Q: The target is a Tse2 ADP-ribosyltransferase toxin domain-containing protein from leotiomyceta.

Target sequence: MSKFIQSYTTIPKELFRLNNGPAVRLRAYPGPQRPTGLFDLLTYSGNVRPKALSPTTYMAPNGASMRPNTPKMHRLVDALRGNSIRIYSIPAGSPIPDDLILVHEFKDHYSLQARKEMTLDDLNTKITCFLGGRGKCLTKEEWLRLYPEPTETE

Starting nanobody: QVQLQESGGGLVQAGGSLRLSCTTSGFLSEFTVISWFRQAPGEEREFVGAIRVADGKTDYADSVEGRFTISRDNAKNTFYLQMNSLKTEDTAVYYCARSVPLSDYPGGDNIIQVWGQGTQVTVSS

Computed backbone of the complex, before any changes:
Amino acid sequence: MSKFIQSYTTIPKELFRLNNGPAVRLRAYPGPQRPTGLFDLLTYSGNVRPKALSPTTYMAPNGASMRPNTPKMHRLVDALRGNSIRIYSIPAGSPIPDDLILVHEFKDHYSLQARKEMTLDDLNTKITCFLGGRGKCLTKEEWLRLYPEPTETE
Amino acid sequence: QVQLQESGGGLVQAGGSLRLSCTTSGFLSEFTVISWFRQAPGEEREFVGAIRVADGKTDYADSVEGRFTISRDNAKNTFYLQMNSLKTEDTAVYYCARSVPLSDYPGGDNIIQVWGQGTQVTVSS
Repeated sequence: MSKFIQSYTTIPKELFRLNNGPAVRLRAYPGPQRPTGLFDLLTYSGNVRPKALSPTTYMAPNGASMRPNTPKMHRLVDALRGNSIRIYSIPAGSPIPDDLILVHEFKDHYSLQARKEMTLDDLNTKITCFLGGRGKCLTKEEWLRLYPEPTETE
Repeated sequence: QVQLQESGGGLVQAGGSLRLSCTTSGFLSEFTVISWFRQAPGEEREFVGAIRVADGKTDYADSVEGRFTISRDNAKNTFYLQMNSLKTEDTAVYYCARSVPLSDYPGGDNIIQVWGQGTQVTVSS
């Protein structure tokens, strides 16, 4: 199954990021091979390398998960517990910063990634600033009130 | 609230084996990942391995691959970390964690929901 459907420099549809707290904290495995499971990306001497520059060399996962308002999104929101959960809402048409890129990987799954080599701290900061600047940061309860039903298929 | 409890830590000689347990309260779902981390004094918490409840797929850090194995008790909310061929470098507090994966793709983004309190493993030469 393809891991790369399309990449974008502008947000193609309203997308949401589920996050623990307001800061994006992607986790990296240092080294050339990432164990599958809990790591979002690889680092090489503390740097994240862009993986979305060509579909033929694309390697997933390498970024921050985002989804539209789908049944899967609702099941994920329902599975998360605690008052620290935040959901960023990013409108369609939002320009993506030059050093980031969005990839549509599979079904309703999108991934916001580095488009240039940078440190992990820089990537986390850039994604957090993008989501906070272009979007709204909602609690789980606020999100469910504004989006009570799925509006897209997966 | 969901809680995690580690047990089975202790003192063991290099080359020896030890089995850690992680018992979780609450319902296990298709969105459950159980992971093990460790932290040596003065260091950051380091990934050791994980198991995805939906399909039992496991993953390990390079430093423990081939020596450590994660398994699940089929009848219970208990997960095991079997540690073989232990080295002094494996000395650390070991933590289990329970998380929700945000990606349909294996090894994707996760939100850690709960950490255990930790259990000390000391490997003597």

A: All structures and binding effects here are computed, not measured.

Q: The first candidate is Asp109→Glu/Gln113→Leu, in CDR3. Asp109 forms a salt bridge with target Arg17 and hydrogen-bonds to Asp40 and Ser65; Gln113 touches target Leu80 and bonds to Arg81's backbone. What happens?

A: It ranks worse, so the starting design stays. Glu109 keeps the salt bridge, but the hydrogen bonds to target Asp40 and Arg81 disappear. Either loss could matter.

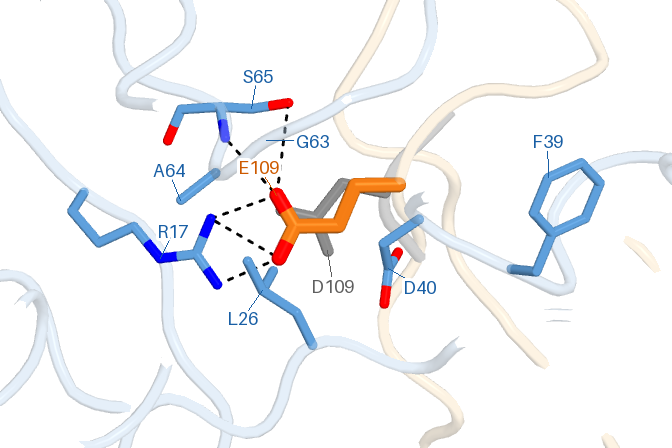
Asp109→Glu near target Arg17, Asp40 and Ser65, with the old side chain gray, the new one orange and target residues blue. Here and below, any dashes link polar atoms that lie close in one sampled model; some don't hold up in repeat predictions, and the text doesn't count them.

Q: What about Ser99→Gly/Asp109→Glu/Asn110→Val/Ile111→Leu? Besides Asp109's contacts, Ser99 grazes target Leu38, Asn110 meets Gly37 and Leu38, and Ile111 lies against Leu18, Asn19, Asn20 and Leu80.

A: The modelled interaction gets stronger, making this the best design so far. Glu109 pairs with target Arg17 and bonds to Ser65's side chain and backbone. Val110 rests on target Leu38, Leu111 leaves Leu80, and Gly99 has no lasting contact. No single mutation can take the credit.

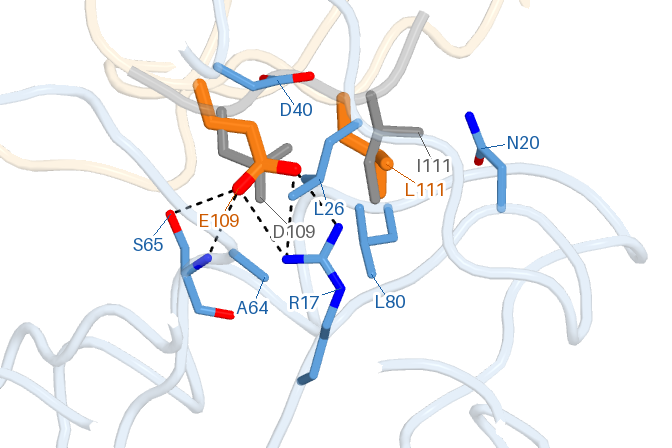
Asp109→Glu/Ile111→Leu with target Arg17, Asn20, Ser65 and Leu80.

Q: On that design, what does Gln113→Leu do alone? The glutamine touches target Leu80 and bonds to Arg81's backbone.

A: It ranks about the same and is not kept. Leu113 contacts target Leu80 and its backbone bonds to Asn20, perhaps offsetting the lost bond.

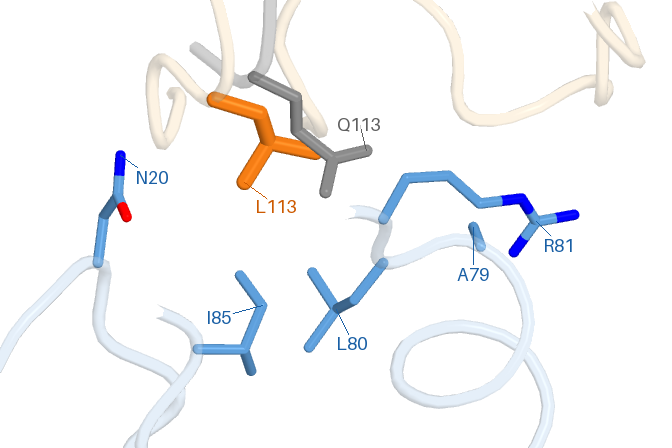
Gln113→Leu beside target Asn20, Leu80 and Arg81.

Q: And Leu102→Asp/Asp104→Thr, in CDR3? Leu102 touches target Leu18 and Ser65 and bonds through its backbone to Arg67. Asp104 forms salt bridges with target Arg67 and Lys72.

A: This ranks far worse and is dropped. No reliable binding arrangement emerges, so the new contacts are unknown. Putting a charge beside a hydrophobic residue while removing salt bridges is plausibly costly.

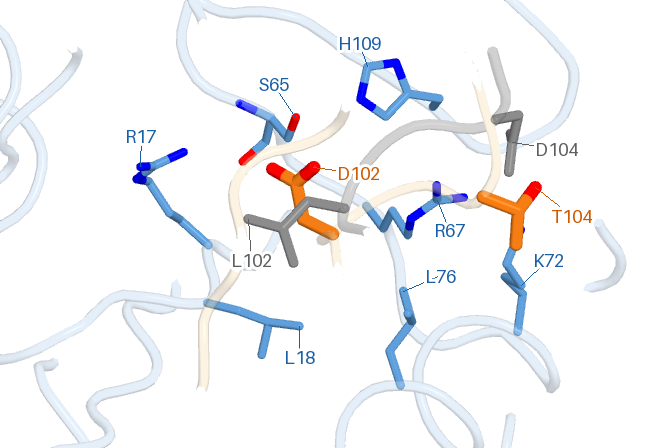
Leu102→Asp/Asp104→Thr laid onto the earlier pose, near target Leu18, Arg67 and Lys72.

Q: How does Asp104→Ser/Ile112→Met fare? Asp104 also touches target Phe106, and Ile112's backbone bonds to target Asn20.

A: The modelled interaction gets weaker, so neither stays. Met112 preserves the backbone bond and Ser104 still meets target Phe106. Neutral serine cannot form the salt bridges, a likely cost, though the mutations are not separated.

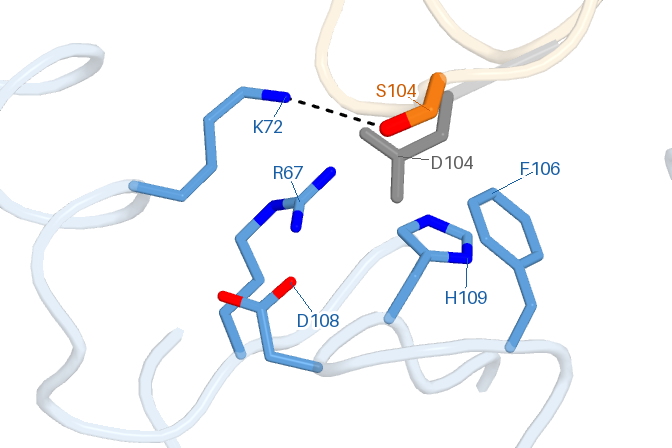
Asp104→Ser with target Arg67, Lys72 and Phe106.

Q: What if Glu109→Asp is made alone, shortening the side chain that reaches target Arg17 and Ser65?

A: It ranks far worse, and glutamate stays. Aspartate loses those bonds while remaining near the target's negative Asp40, and binder Ile112 loses its bond to target Asn20. The extra methylene seems to supply reach that this version of the loop needs.

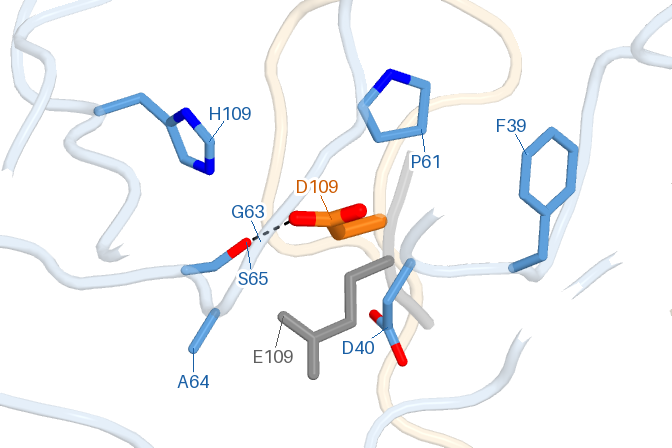
Glu109→Asp near target Phe39, Asp40 and Ser65.

Q: Next is Val100→Tyr/Tyr105→Arg, in CDR3. Val100 sits against target Ala79 and Leu80; Tyr105 lies on target Lys3, Ala60 and Pro61 and bonds to Glu105. The result?

A: The modelled interaction gets much weaker, and both are discarded. Tyr100 bonds to target Ala79's backbone, and Arg105 forms a salt bridge with target Glu105 but leaves Ala60 and Pro61. The new bonds may not repay the lost aromatic packing.

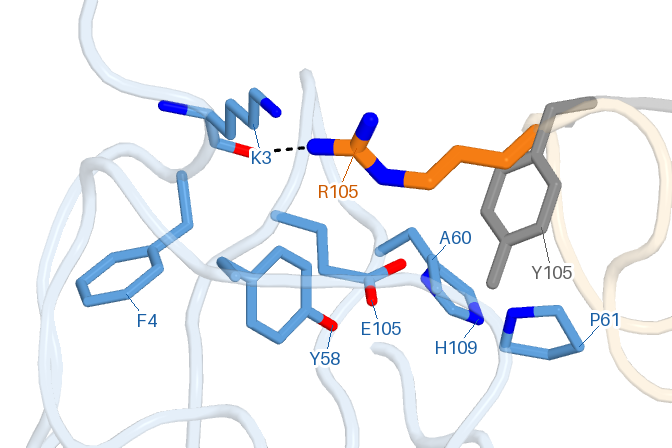
Tyr105→Arg with target Lys3, Ala60, Pro61 and Glu105.

Q: What of Tyr105→Arg/Gly108→Trp/Ile112→Gln/Gln113→Asp? Gly108 only brushes target Phe39, and the others have the contacts already described.

A: The set ranks worse and is left behind. Arg105 again pairs with target Glu105, while Trp108 covers target Ala60 and Pro61. Gln112 keeps its backbone bond, and Asp113 bonds to the target backbone at Arg81 and Gly82. These contacts do not readily explain the decline.

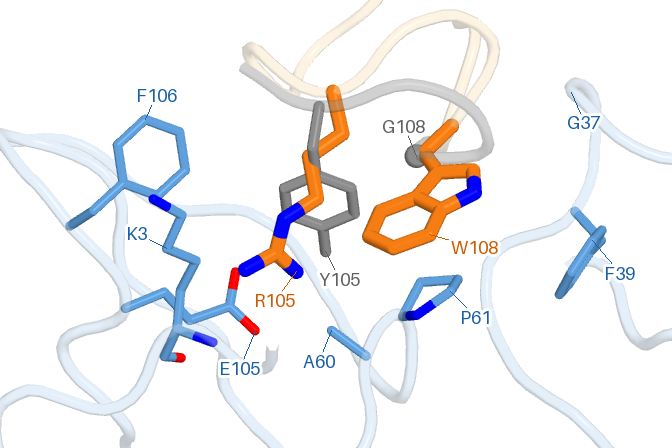
Tyr105→Arg/Gly108→Trp near target Ala60, Pro61 and Glu105.

Q: And Asp59→Arg/Ser103→Leu? Asp59, in CDR2, skims target Gly37, while Ser103, in CDR3, rests against target His109.

A: That candidate ranks far worse and is dropped. Both new residues keep similar contacts, but binder Asp104 loses its salt bridge to target Arg67. The bulkier leucine may disturb its neighbor, though Arg59 could contribute.

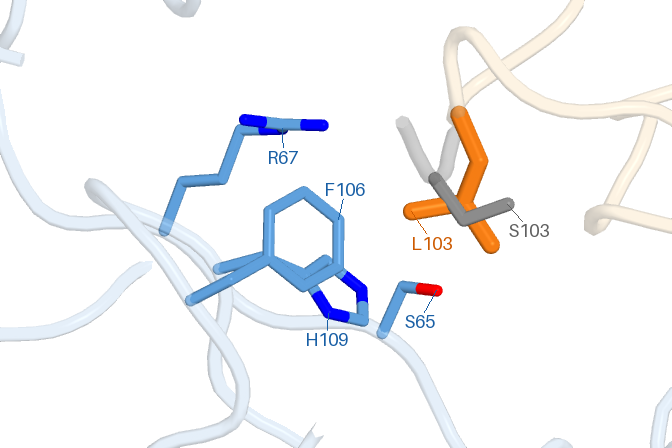
Ser103→Leu with target Arg67, Phe106 and His109.

Q: Pro101, in CDR3, hardly reaches target Leu76. What does Pro101→Asn do?

A: It ranks better and becomes the best design so far. Asparagine makes equally little contact, while binder Tyr105 trades target Ala60 for Phe106. Removing proline's backbone constraint may let the loop settle.

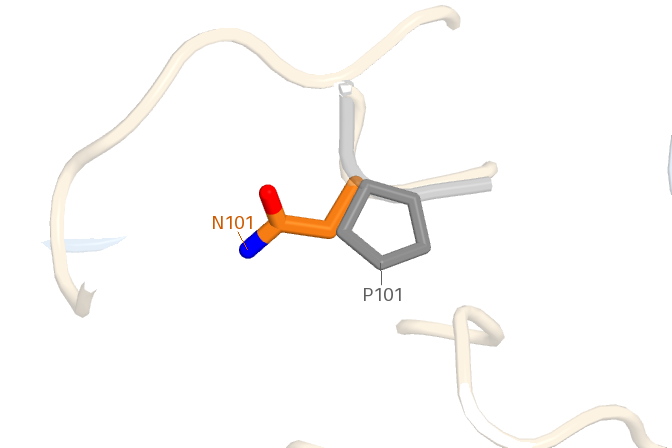
Pro101→Asn, with no target residue close enough to draw.

Q: How about Ile34→Met/Asp59→His? Ile34, in CDR1, has no stable target contact, and Asp59 now hydrogen-bonds to target Thr36.

A: The modelled interaction gets stronger, and both carry forward. His59 bonds to target Thr36's backbone and lies against Gly37, while Met34 stays off the interface. The ring may suit this target loop, but an indirect effect of methionine is also possible.

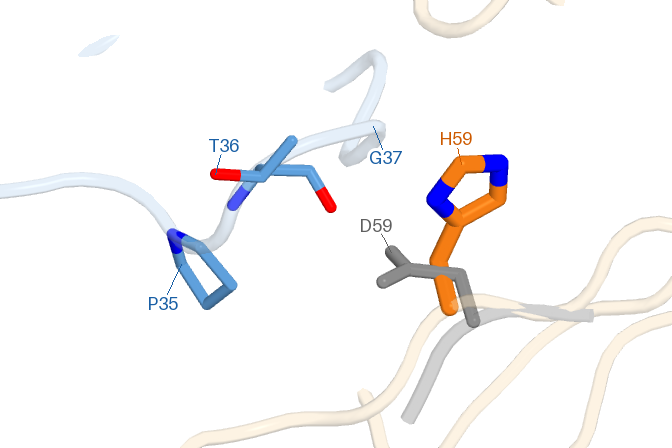
Asp59→His beside target Pro35, Thr36 and Gly37.

Q: Consider Phe31→Ser/Tyr105→Arg/Gly107→Tyr/Gly108→Phe. Phe31, in CDR1, lies on the target helix at Lys72, Arg75 and Leu76. Tyr105 meets target Lys3, Ala60 and Glu105, and both glycines graze Phe39 and Pro61.

A: It ranks far worse, so none is kept. The binder shifts: Ser31 bonds to target Lys72, Arg105 nearly loses contact, Tyr107 covers target Ala60 and Pro61, and Phe108 meets Gly37 and Leu38. The added rings apparently cannot replace those removed.

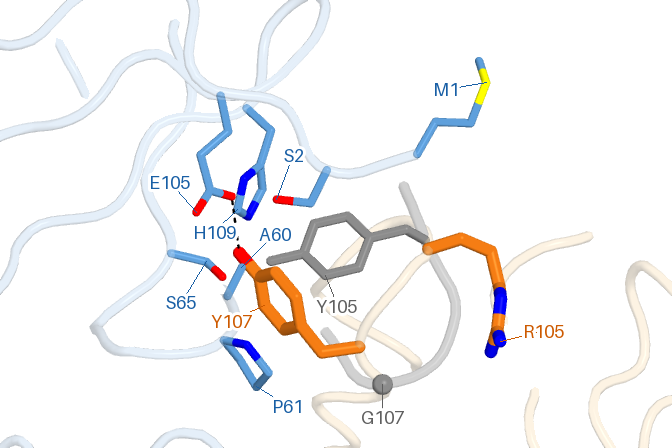
Tyr105→Arg/Gly107→Tyr with target Ala60, Pro61 and Glu105.

Q: What about Gly108→Met alone, where glycine lightly touches target Phe39 and Pro61?

A: The modelled interaction gets much weaker, so glycine stays. Met108 reaches target Leu38, but Glu109 loses its bond to target Ser65's backbone and Leu111 leaves target Asn19. A large side chain here probably distorts the loop.

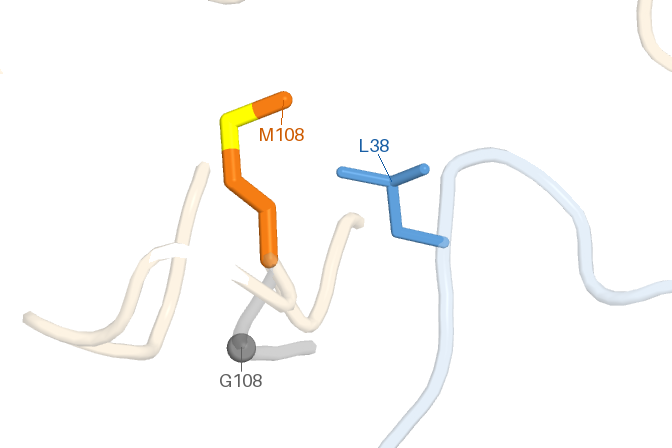
Gly108→Met near target Leu38, with the old binder laid onto the new pose.

Q: And Ile112→Leu? Isoleucine now touches target Arg27, besides its backbone bond to Asn20.

A: Leucine ranks worse and is not adopted. The bond survives but the contact with target Arg27 goes, suggesting that isoleucine's branching fits better.

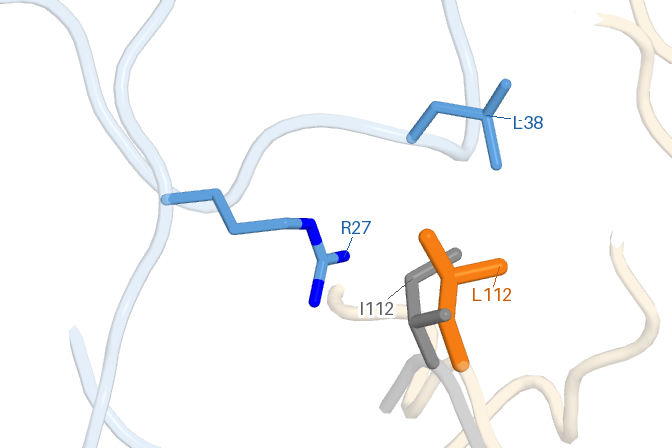
Ile112→Leu with target Arg27 and Leu38.

Q: What follows from His59→Asp/Glu109→Asp? His59 meets target Thr36 and Gly37; Glu109 engages target Arg17, Leu26 and Ser65.

A: The pair ranks worse and is set aside. Asp59 has no lasting contact. Asp109 leaves target Leu26 but this time holds Arg17 and Ser65, so the effect of shortening seems to depend on the surrounding sequence.

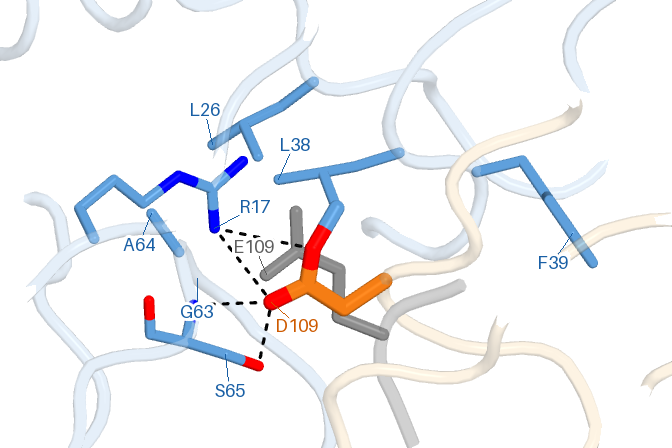
Glu109→Asp near target Arg17, Leu26 and Ser65.

Q: How does Phe31→Trp/Glu109→Leu do, changing the ring on the target helix and the partner of target Arg17?

A: It ranks far worse and is discarded. The binder cannot be placed reliably. Leucine cannot make glutamate's polar bonds, and tryptophan may be too large, but their effects cannot be separated.

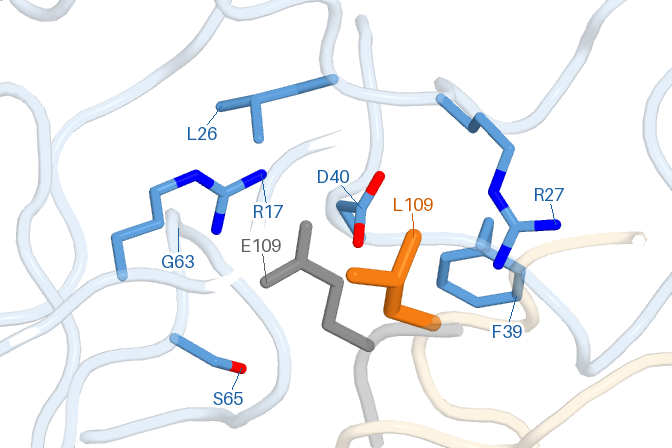
Glu109→Leu with target Arg17, Asp40 and Ser65.

Q: And Phe31→Glu/Val100→Trp/Gly107→Gln/Ile112→Trp? On the target, Phe31 covers the helix, Val100 touches Leu80, Gly107 skims Gly37 to Phe39 and Pro61, and Ile112 meets Asn20 and Arg27.

A: The modelled interaction gets much weaker, and none stays. Glu31 forms a salt bridge with target Lys72, and Trp100 and Gln107 bond to the target backbone at Ala79 and Gly37, respectively. Trp112 loses the bond to target Asn20, so added bulk may displace that stretch of CDR3.

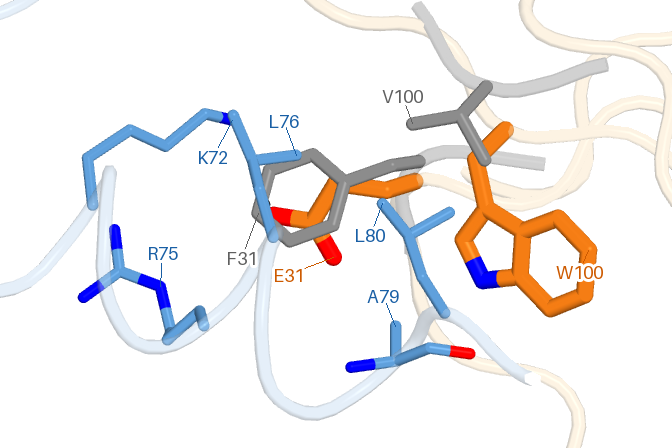
Phe31→Glu/Val100→Trp near target Lys72, Leu76, Ala79 and Leu80.

Q: Which design is best overall?

A: The one carrying Ile34→Met/Asp59→His/Ser99→Gly/Pro101→Asn/Asp109→Glu/Asn110→Val/Ile111→Leu, which ranks far better than the start and has a confidently predicted interface.

Final sequence: QVQLQESGGGLVQAGGSLRLSCTTSGFLSEFTVMSWFRQAPGEEREFVGAIRVADGKTHYADSVEGRFTISRDNAKNTFYLQMNSLKTEDTAVYYCARGVNLSDYPGGEVLIQVWGQGTQVTVSS

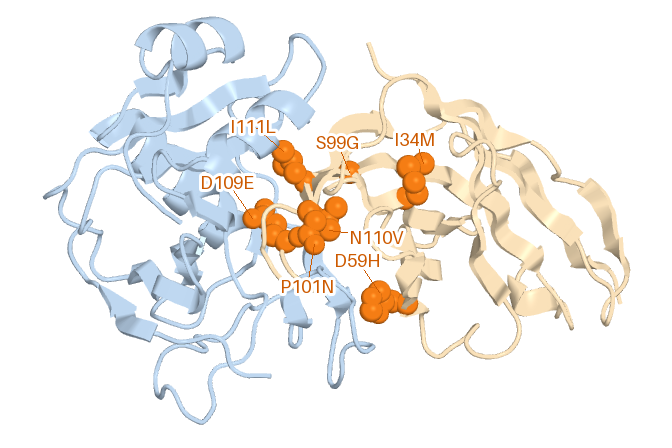
The final complex, with the target pale blue, the binder pale orange and side chains that differ from the start as orange spheres.

Q: What does this target want from a binder?

A: The predictions favor an interface carried mainly by CDR3, with acids facing the target's basic residues: Asp104 against Arg67 and Lys72, and Glu109 against Arg17. They favor aromatic rings at binder Phe31, on the helix, and Tyr105, beside target Lys3 and Ala60. Moderately sized hydrophobic side chains suit binder positions 100, 102 and 110 to 112, with histidine at 59 and asparagine over proline at 101.

They disfavor bulk at binder Gly108 and shortening Glu109 in the improved loop. Every candidate that removes either acid's charge, replaces either ring or enlarges Ser103 or Gly107 also ranks lower, though always alongside other mutations. New contacts alone do not ensure a stronger predicted interaction when existing ones are lost.